# Shaping a nanobody against the carboxysome protein CsoS4A

The target, carboxysome shell vertex protein CsoS4A from *Halothiobacillus neapolitanus*: MKIMQVEKTLVSTNRIADMGHKPLLVVWEKPGAPRQVAVDAIGCIPGDWVLCVGSSAAREAAGSKSYPSDLTIIGIIDQWNGE

The starting nanobody: QLQLVESGGGLVQAGGSLRLSCTASGSTDLMGWFRQGPGKEREFVASIFVSSGNTYYADSVKGRFTISRDNAKNTLYLQMNSLKSEDTAVYYCAAATAIRLHYFSLHWGKGTRVTVSS

Backbone model:
Amino acid sequence: MKIMQVEKTLVSTNRIADMGHKPLLVVWEKPGAPRQVAVDAIGCIPGDWVLCVGSSAAREAAGSKSYPSDLTIIGIIDQWNGE
Amino acid sequence: QLQLVESGGGLVQAGGSLRLSCTASGSTDLMGWFRQGPGKEREFVASIFVSSGNTYYADSVKGRFTISRDNAKNTLYLQMNSLKSEDTAVYYCAAATAIRLHYFSLHWGKGTRVTVSS
């Protein structure tokens, strides 16, 4: 589980044929942190804080190059409690 | 409000083991551990989905740390083995509780300090 913020939609004309048509979003742990790509399974917008999980299959596909792990957004954080 | 109480932090020598606990005062859907080292940003350590028992780990702790949960006690555990000096941090328990479809309320504990000495 990672907590990330949606920066923007990832716009690309070159998609891998097997990825389907789910939106890809650029996310980061905070503004200015290294950017990662996450699959939006739920309909997020820029500025949303989201819960993400990694995919083992996506990590294996990228493993020969040691690129960022793929993330899937599973929920939006609506309320923040505690420190 | 959901309360999370961590315990089990302390001083341990490198190569040693420590088990952290976090007791939740109510229902949760996802639980996890985060840590913040001196001068560092808070980072993800491990998480567990309560209903399925599925677990996820940061690459830096895979094979050394094990997250688990006792559903009867509503208590989250982190078994930390083969501890290294870079594991020195305040460890925070976190819980996400669904408030409606796809929307969560996030809750944090106060943290428990772990110091790994060489």

Residues are numbered sequentially along each chain, without an antibody numbering scheme. All structures and shifts in binding described here are computed predictions that no measurement has confirmed.

The site combines the target's N-terminus, hydrophobic strand residues such as Leu51, Val53 and Ile74, and the stretch from Ile76 into the C-terminal tail. Binder His102, Phe104 and Leu106 follow that stretch, hydrogen bonding backbone to backbone. Binder Leu30, Phe34 and Phe44 gather around target Met1, and binder Glu41 forms a salt bridge with target Lys30.

## H102Y

What does H102Y do to the starting design?

The modelled interaction probably gets weaker, so histidine stays. Binder His102 rests against target Ile42 and bonds through its backbone to target Ile76. The mutant cannot be placed reliably, so a poor fit for the larger ring is only a guess.

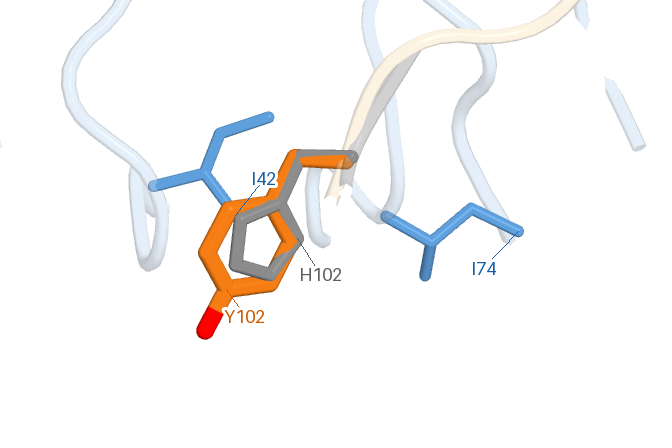
H102Y beside target Ile42 and Ile74, with the old side chain in gray, the new in orange and target residues in blue. Here and below, any dashes link polar atoms that lie close in one sampled model; some don't hold up in repeat predictions, and the text doesn't count them.

## Y103H

How does the opposite swap next door, Y103H, fare?

It strengthens the modelled interaction and becomes the best design so far. Both rings lie against target Ile76 and Asp78, but histidine also hydrogen bonds to Asp78. The shorter side chain plausibly puts a donor where the acidic residue can use it.

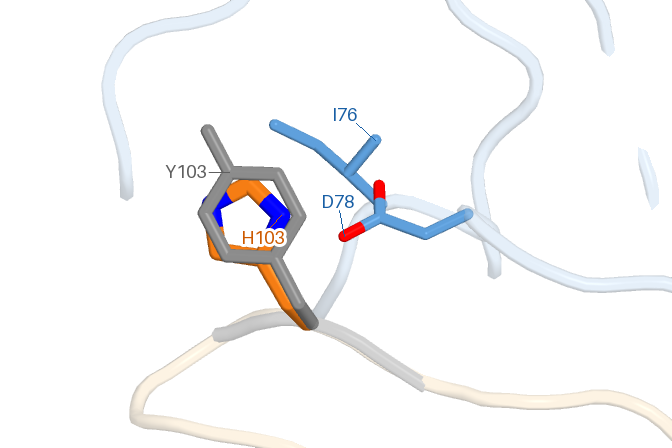
Y103H with target Ile76 and Asp78.

## L30I/S51G/A98L/I99L

What happens when L30I/S51G/A98L/I99L is added?

The predicted interaction gets stronger, and all four changes are carried forward. Binder Ile30 touches target Met1 just as leucine did. Binder Leu99 keeps isoleucine's contact with target Gln79 but gives up Asp78, while binder positions 51 and 98 have no lasting contact before or after. These contacts do not explain the gain, and no single change can take the credit.

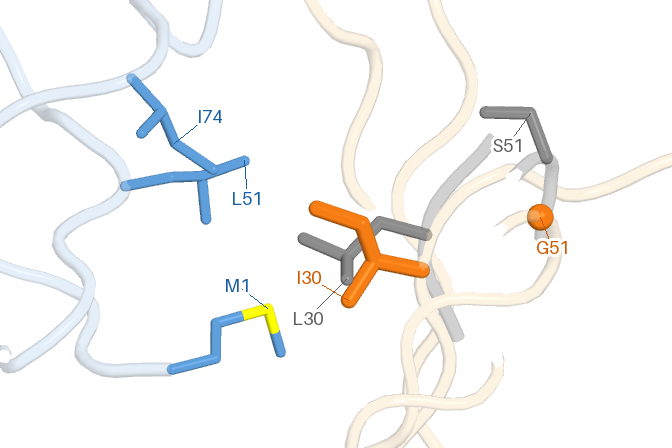
L30I and S51G with target Met1, Leu51 and Ile74.

## H103K/S105R

What comes of introducing positive charges with H103K/S105R?

The modelled interaction becomes far weaker, and the pair is dropped. Beforehand, binder His103 hydrogen bonds to target Asp78, and binder Ser105 only grazes target Gln79 and Gly82. Afterwards, there is no dependable placement to inspect. Positive charges might seem suited to a tail bearing Asp78 and Glu83, but one or both long side chains may fit poorly where the backbones run so close.

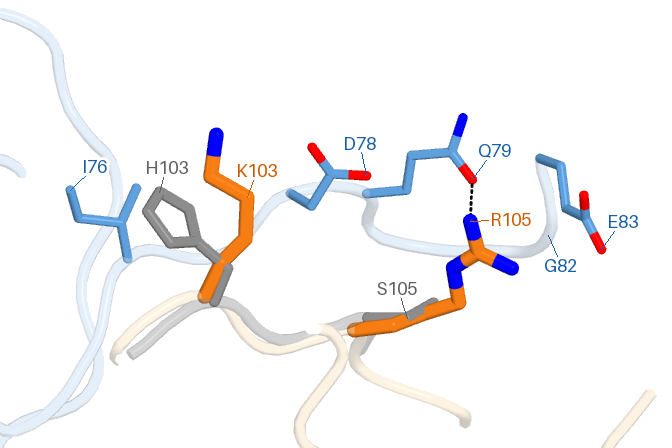
S105R and H103K with target Ile76, Asp78, Gln79, Gly82 and Glu83.

## H103Y

Does returning to tyrosine with H103Y matter in the current background?

Yes, the computed interaction weakens, and His103 is retained. Tyrosine still lies against target Ile76 and Asp78 but lacks the hydrogen bond to Asp78. New contacts elsewhere, binder Tyr56 against target Ala57 and a backbone bond from binder Phe104 to target Gln79, do not compensate. The swap has now favored histidine in both directions, which suggests that its hydrogen bond matters.

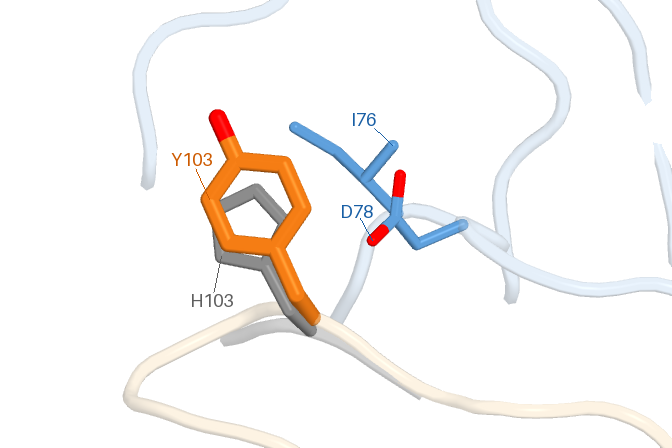
H103Y with target Ile76 and Asp78.

## L106Y

How does the design respond to an aromatic ring, with L106Y?

Its modelled interaction is weaker, so leucine remains. Binder Leu106 nestles among target Ile3, Ile77 and Trp80. Tyrosine keeps the backbone bonds to target Gln79 and Asn81, but trades Trp80 for Met1 and Leu51. Among other shifts, binder Trp108 picks up target Trp80 and binder Glu41 loses its salt bridge. The larger, more polar side chain may unsettle a hydrophobic patch that leucine already fits.

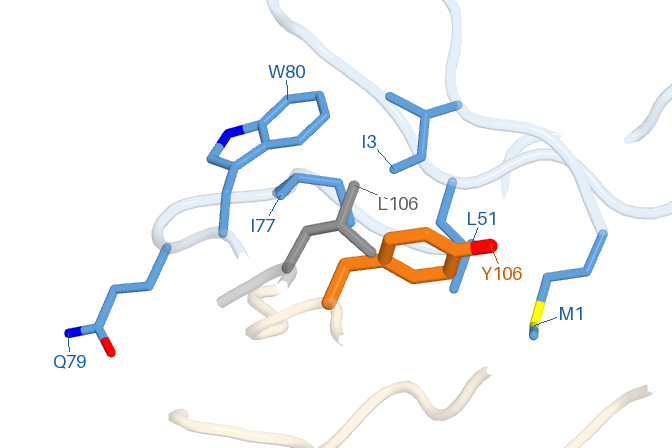
L106Y with target Met1, Ile3, Leu51, Ile77, Gln79 and Trp80.

## S47F/F49N

What if S47F/F49N moves a phenylalanine two places along the binder?

The predicted interaction weakens, and neither change is kept. Binder Phe47 reaches target Met1 and Val53, where serine only brushed Met1. Binder Asn49, however, makes no stable contact, whereas Phe49 covered target Val53 and Ile74. The Glu41 salt bridge and binder Phe104's contact with target Leu51 also go. The relocated ring seems a poor substitute, although the two effects cannot be separated.

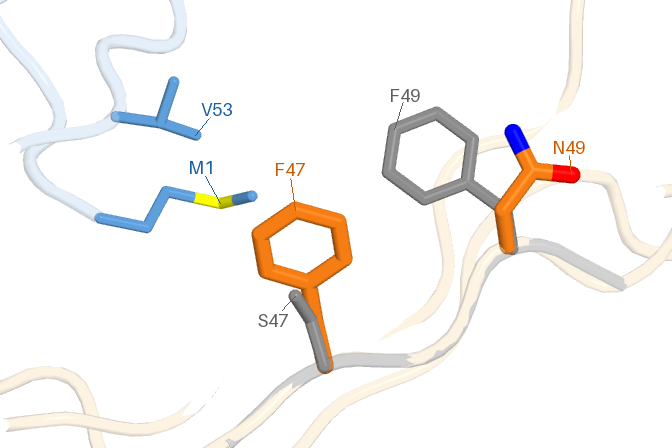
S47F and F49N with target Met1 and Val53, the old binder laid onto the new pose.

## H102K/F104L

Where does H102K/F104L leave the design?

With a much weaker modelled interaction, so the mutant is set aside. The local contacts hardly show why. Binder Lys102 still meets target Ile42, binder Leu104 still meets target Leu51 and Gly75, and their backbone bonds persist, with another added to target Gln79. Farther away, binder Phe34 leaves target Met1 and Ile3, and the Glu41 salt bridge breaks. The original rings may help seat the whole binder.

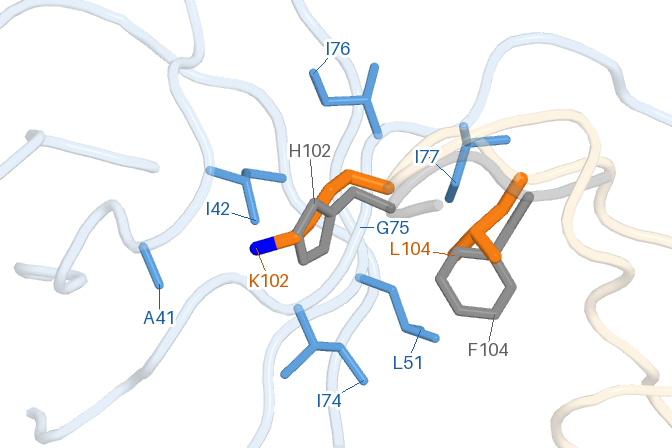
F104L and H102K with target Ala41, Ile42, Leu51, Ile74, Gly75, Ile76 and Ile77.

## I30F/F49L/G51S/H103Y

What is the effect of I30F/F49L/G51S/H103Y?

The computed interaction gets far weaker, and the best design so far stands. Binder Phe30 reaches target Ile74 as well as Met1, but binder Leu49 loses the hold that phenylalanine had on target Val53 and Ile74. Binder position 51 stays out of contact, while Tyr103 forfeits the hydrogen bond to target Asp78. H103Y is unfavorable alone, and the missing ring at 49 may deepen the loss.

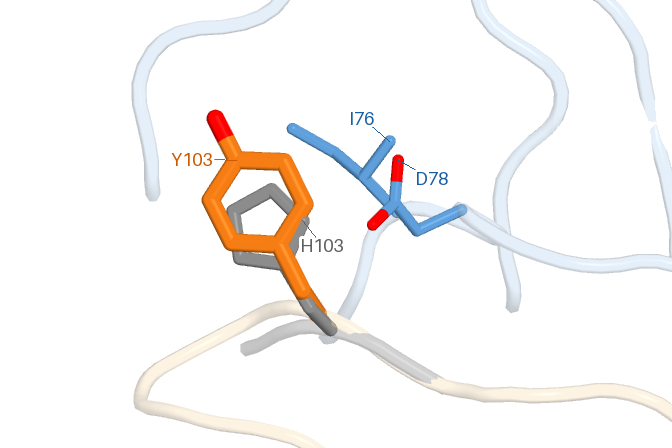
H103Y with target Ile76 and Asp78.

## D29N/T97V

Do the shape-preserving changes D29N/T97V make a difference?

A small one: the modelled interaction gets slightly stronger, and both join the best design so far. One removes a negative charge and the other replaces a hydroxyl with a methyl group. Neither binder position consistently touches the target before or after, so contacts leave the gain unexplained.

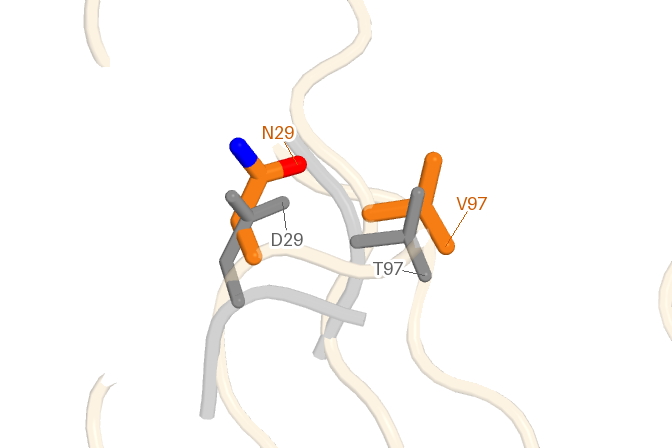
D29N and T97V, with no target residue near enough to draw.

## I30F/A96G/V97T/H103Y

How does I30F/A96G/V97T/H103Y compare?

Its predicted interaction is far weaker, and nothing is carried forward. Binder Phe30 adds target Leu51 to its Met1 contact, while binder Gly96 loses alanine's faint touch on Leu51 and position 97 remains clear of the target. Target Asp78 loses both its contact with binder position 103 and its salt bridge with binder Arg100. Abandoning that acidic residue is a plausible cost, and glycine may also loosen the binder's loop.

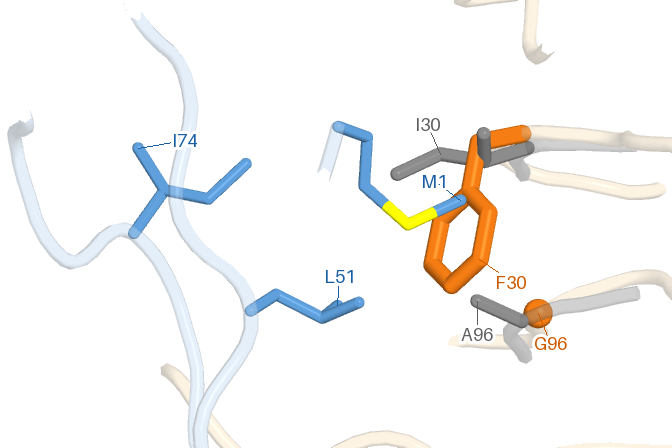
I30F and A96G with target Met1, Leu51 and Ile74.

## L101S

What follows when L101S replaces a hydrophobic side chain with a small polar one?

The modelled interaction stays about the same, and leucine is left in place. Neither residue holds a contact with the target, which may explain this tolerance right beside binder His102.

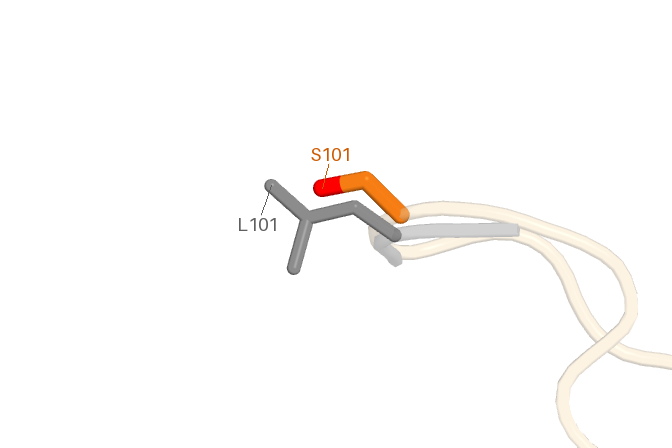
L101S, with no target residue near enough to draw.

## T28S/I30F/A96G/H103Y

What does the combination T28S/I30F/A96G/H103Y bring?

A large weakening of the computed interaction, so it is discarded. In the best design so far, binder Thr28 has no regular target partner, while Ile30, Ala96 and His103 respectively touch target Met1, skim Leu51 and bond to Asp78. The mutant's position on the target is too uncertain to interpret. Every mutant containing I30F fares very poorly, but each also carries H103Y and other changes, so the ring's own effect is unknown.

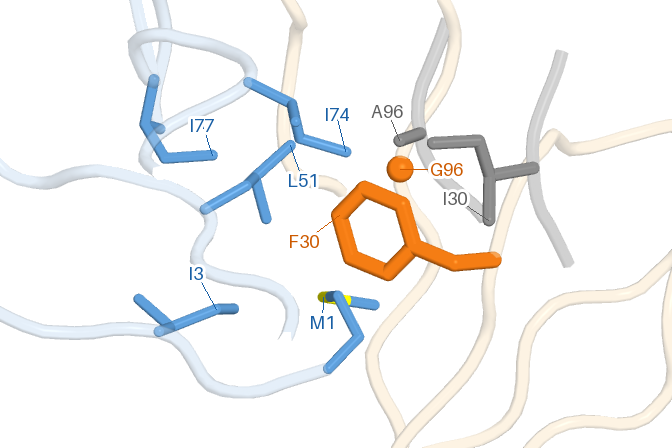
I30F and A96G with target Met1, Ile3, Leu51, Ile74 and Ile77.

## N54I

What happens when N54I turns a polar side chain hydrophobic?

The modelled interaction gets stronger, and the change is kept. Neither residue at binder position 54 makes a persistent target contact, so the effect may be indirect. Binder Phe44 gains target Lys2, binder Tyr56 settles against target Val53, and binder Ser47 hydrogen bonds to the backbone of target Met1, although binder Phe34 leaves Met1. This face of the nanobody appears to sit a little differently.

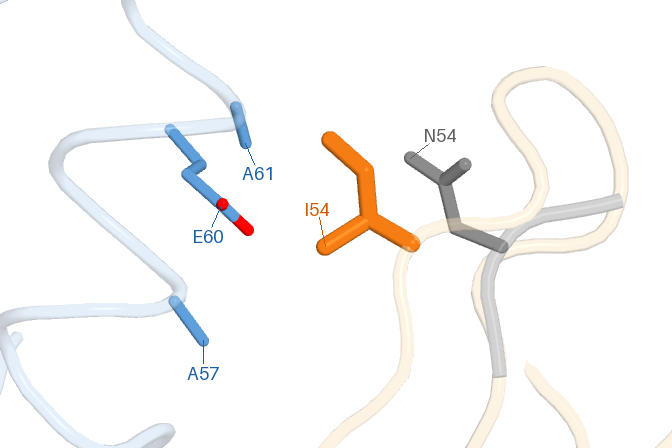
N54I with target Ala57, Glu60 and Ala61.

## What does this target want from a binder?

The best design overall carries D29N/L30I/S51G/N54I/T97V/A98L/I99L/Y103H. Its predicted interaction is far stronger than the starting design's, and its interface is modelled with moderate confidence.

Its sequence: QLQLVESGGGLVQAGGSLRLSCTASGSTNIMGWFRQGPGKEREFVASIFVGSGITYYADSVKGRFTISRDNAKNTLYLQMNSLKSEDTAVYYCAAAVLLRLHHFSLHWGKGTRVTVSS

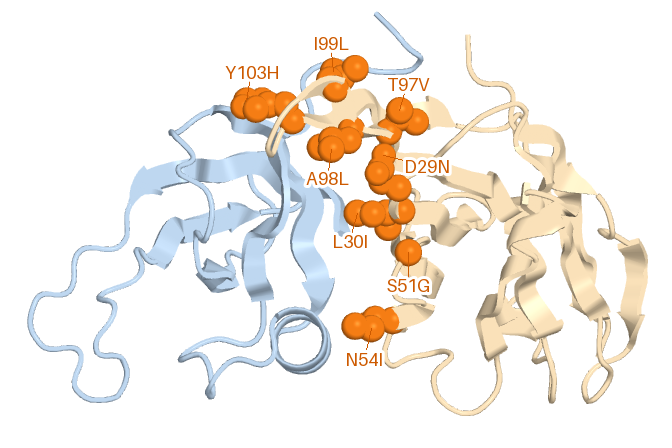
The whole final complex, with the target in pale blue, the binder in pale orange and side chains that differ from the start as orange spheres.

The predictions favor a binder segment that pairs with the target's backbone between Ile76 and Asn81. Along it, they favor histidine at 103 to hydrogen bond with target Asp78, and leucine at 106 to fit among target Ile3, Ile77 and Trp80. Histidine is probably preferred at 102, against target Ile42. Phenylalanine at 104 covers target Leu51 and Gly75, though it is never changed alone.

Beside this segment, the favored design surrounds target Met1 with binder Ile30, Phe44 and the small Ser47 and Ala96. Aromatic binder residues Phe49 and Tyr56 cover target Val53, and acidic Glu41 pairs with target Lys30. Positions without direct contact also count, as isoleucine at binder position 54 shows.

The predictions argue against tyrosine at binder positions 103 and 106, and probably at 102. On the less specific evidence of combined changes, they also discourage long positive side chains at 102, 103 and 105, removing the rings at 49 and 104, phenylalanine at 30 and glycine at 96.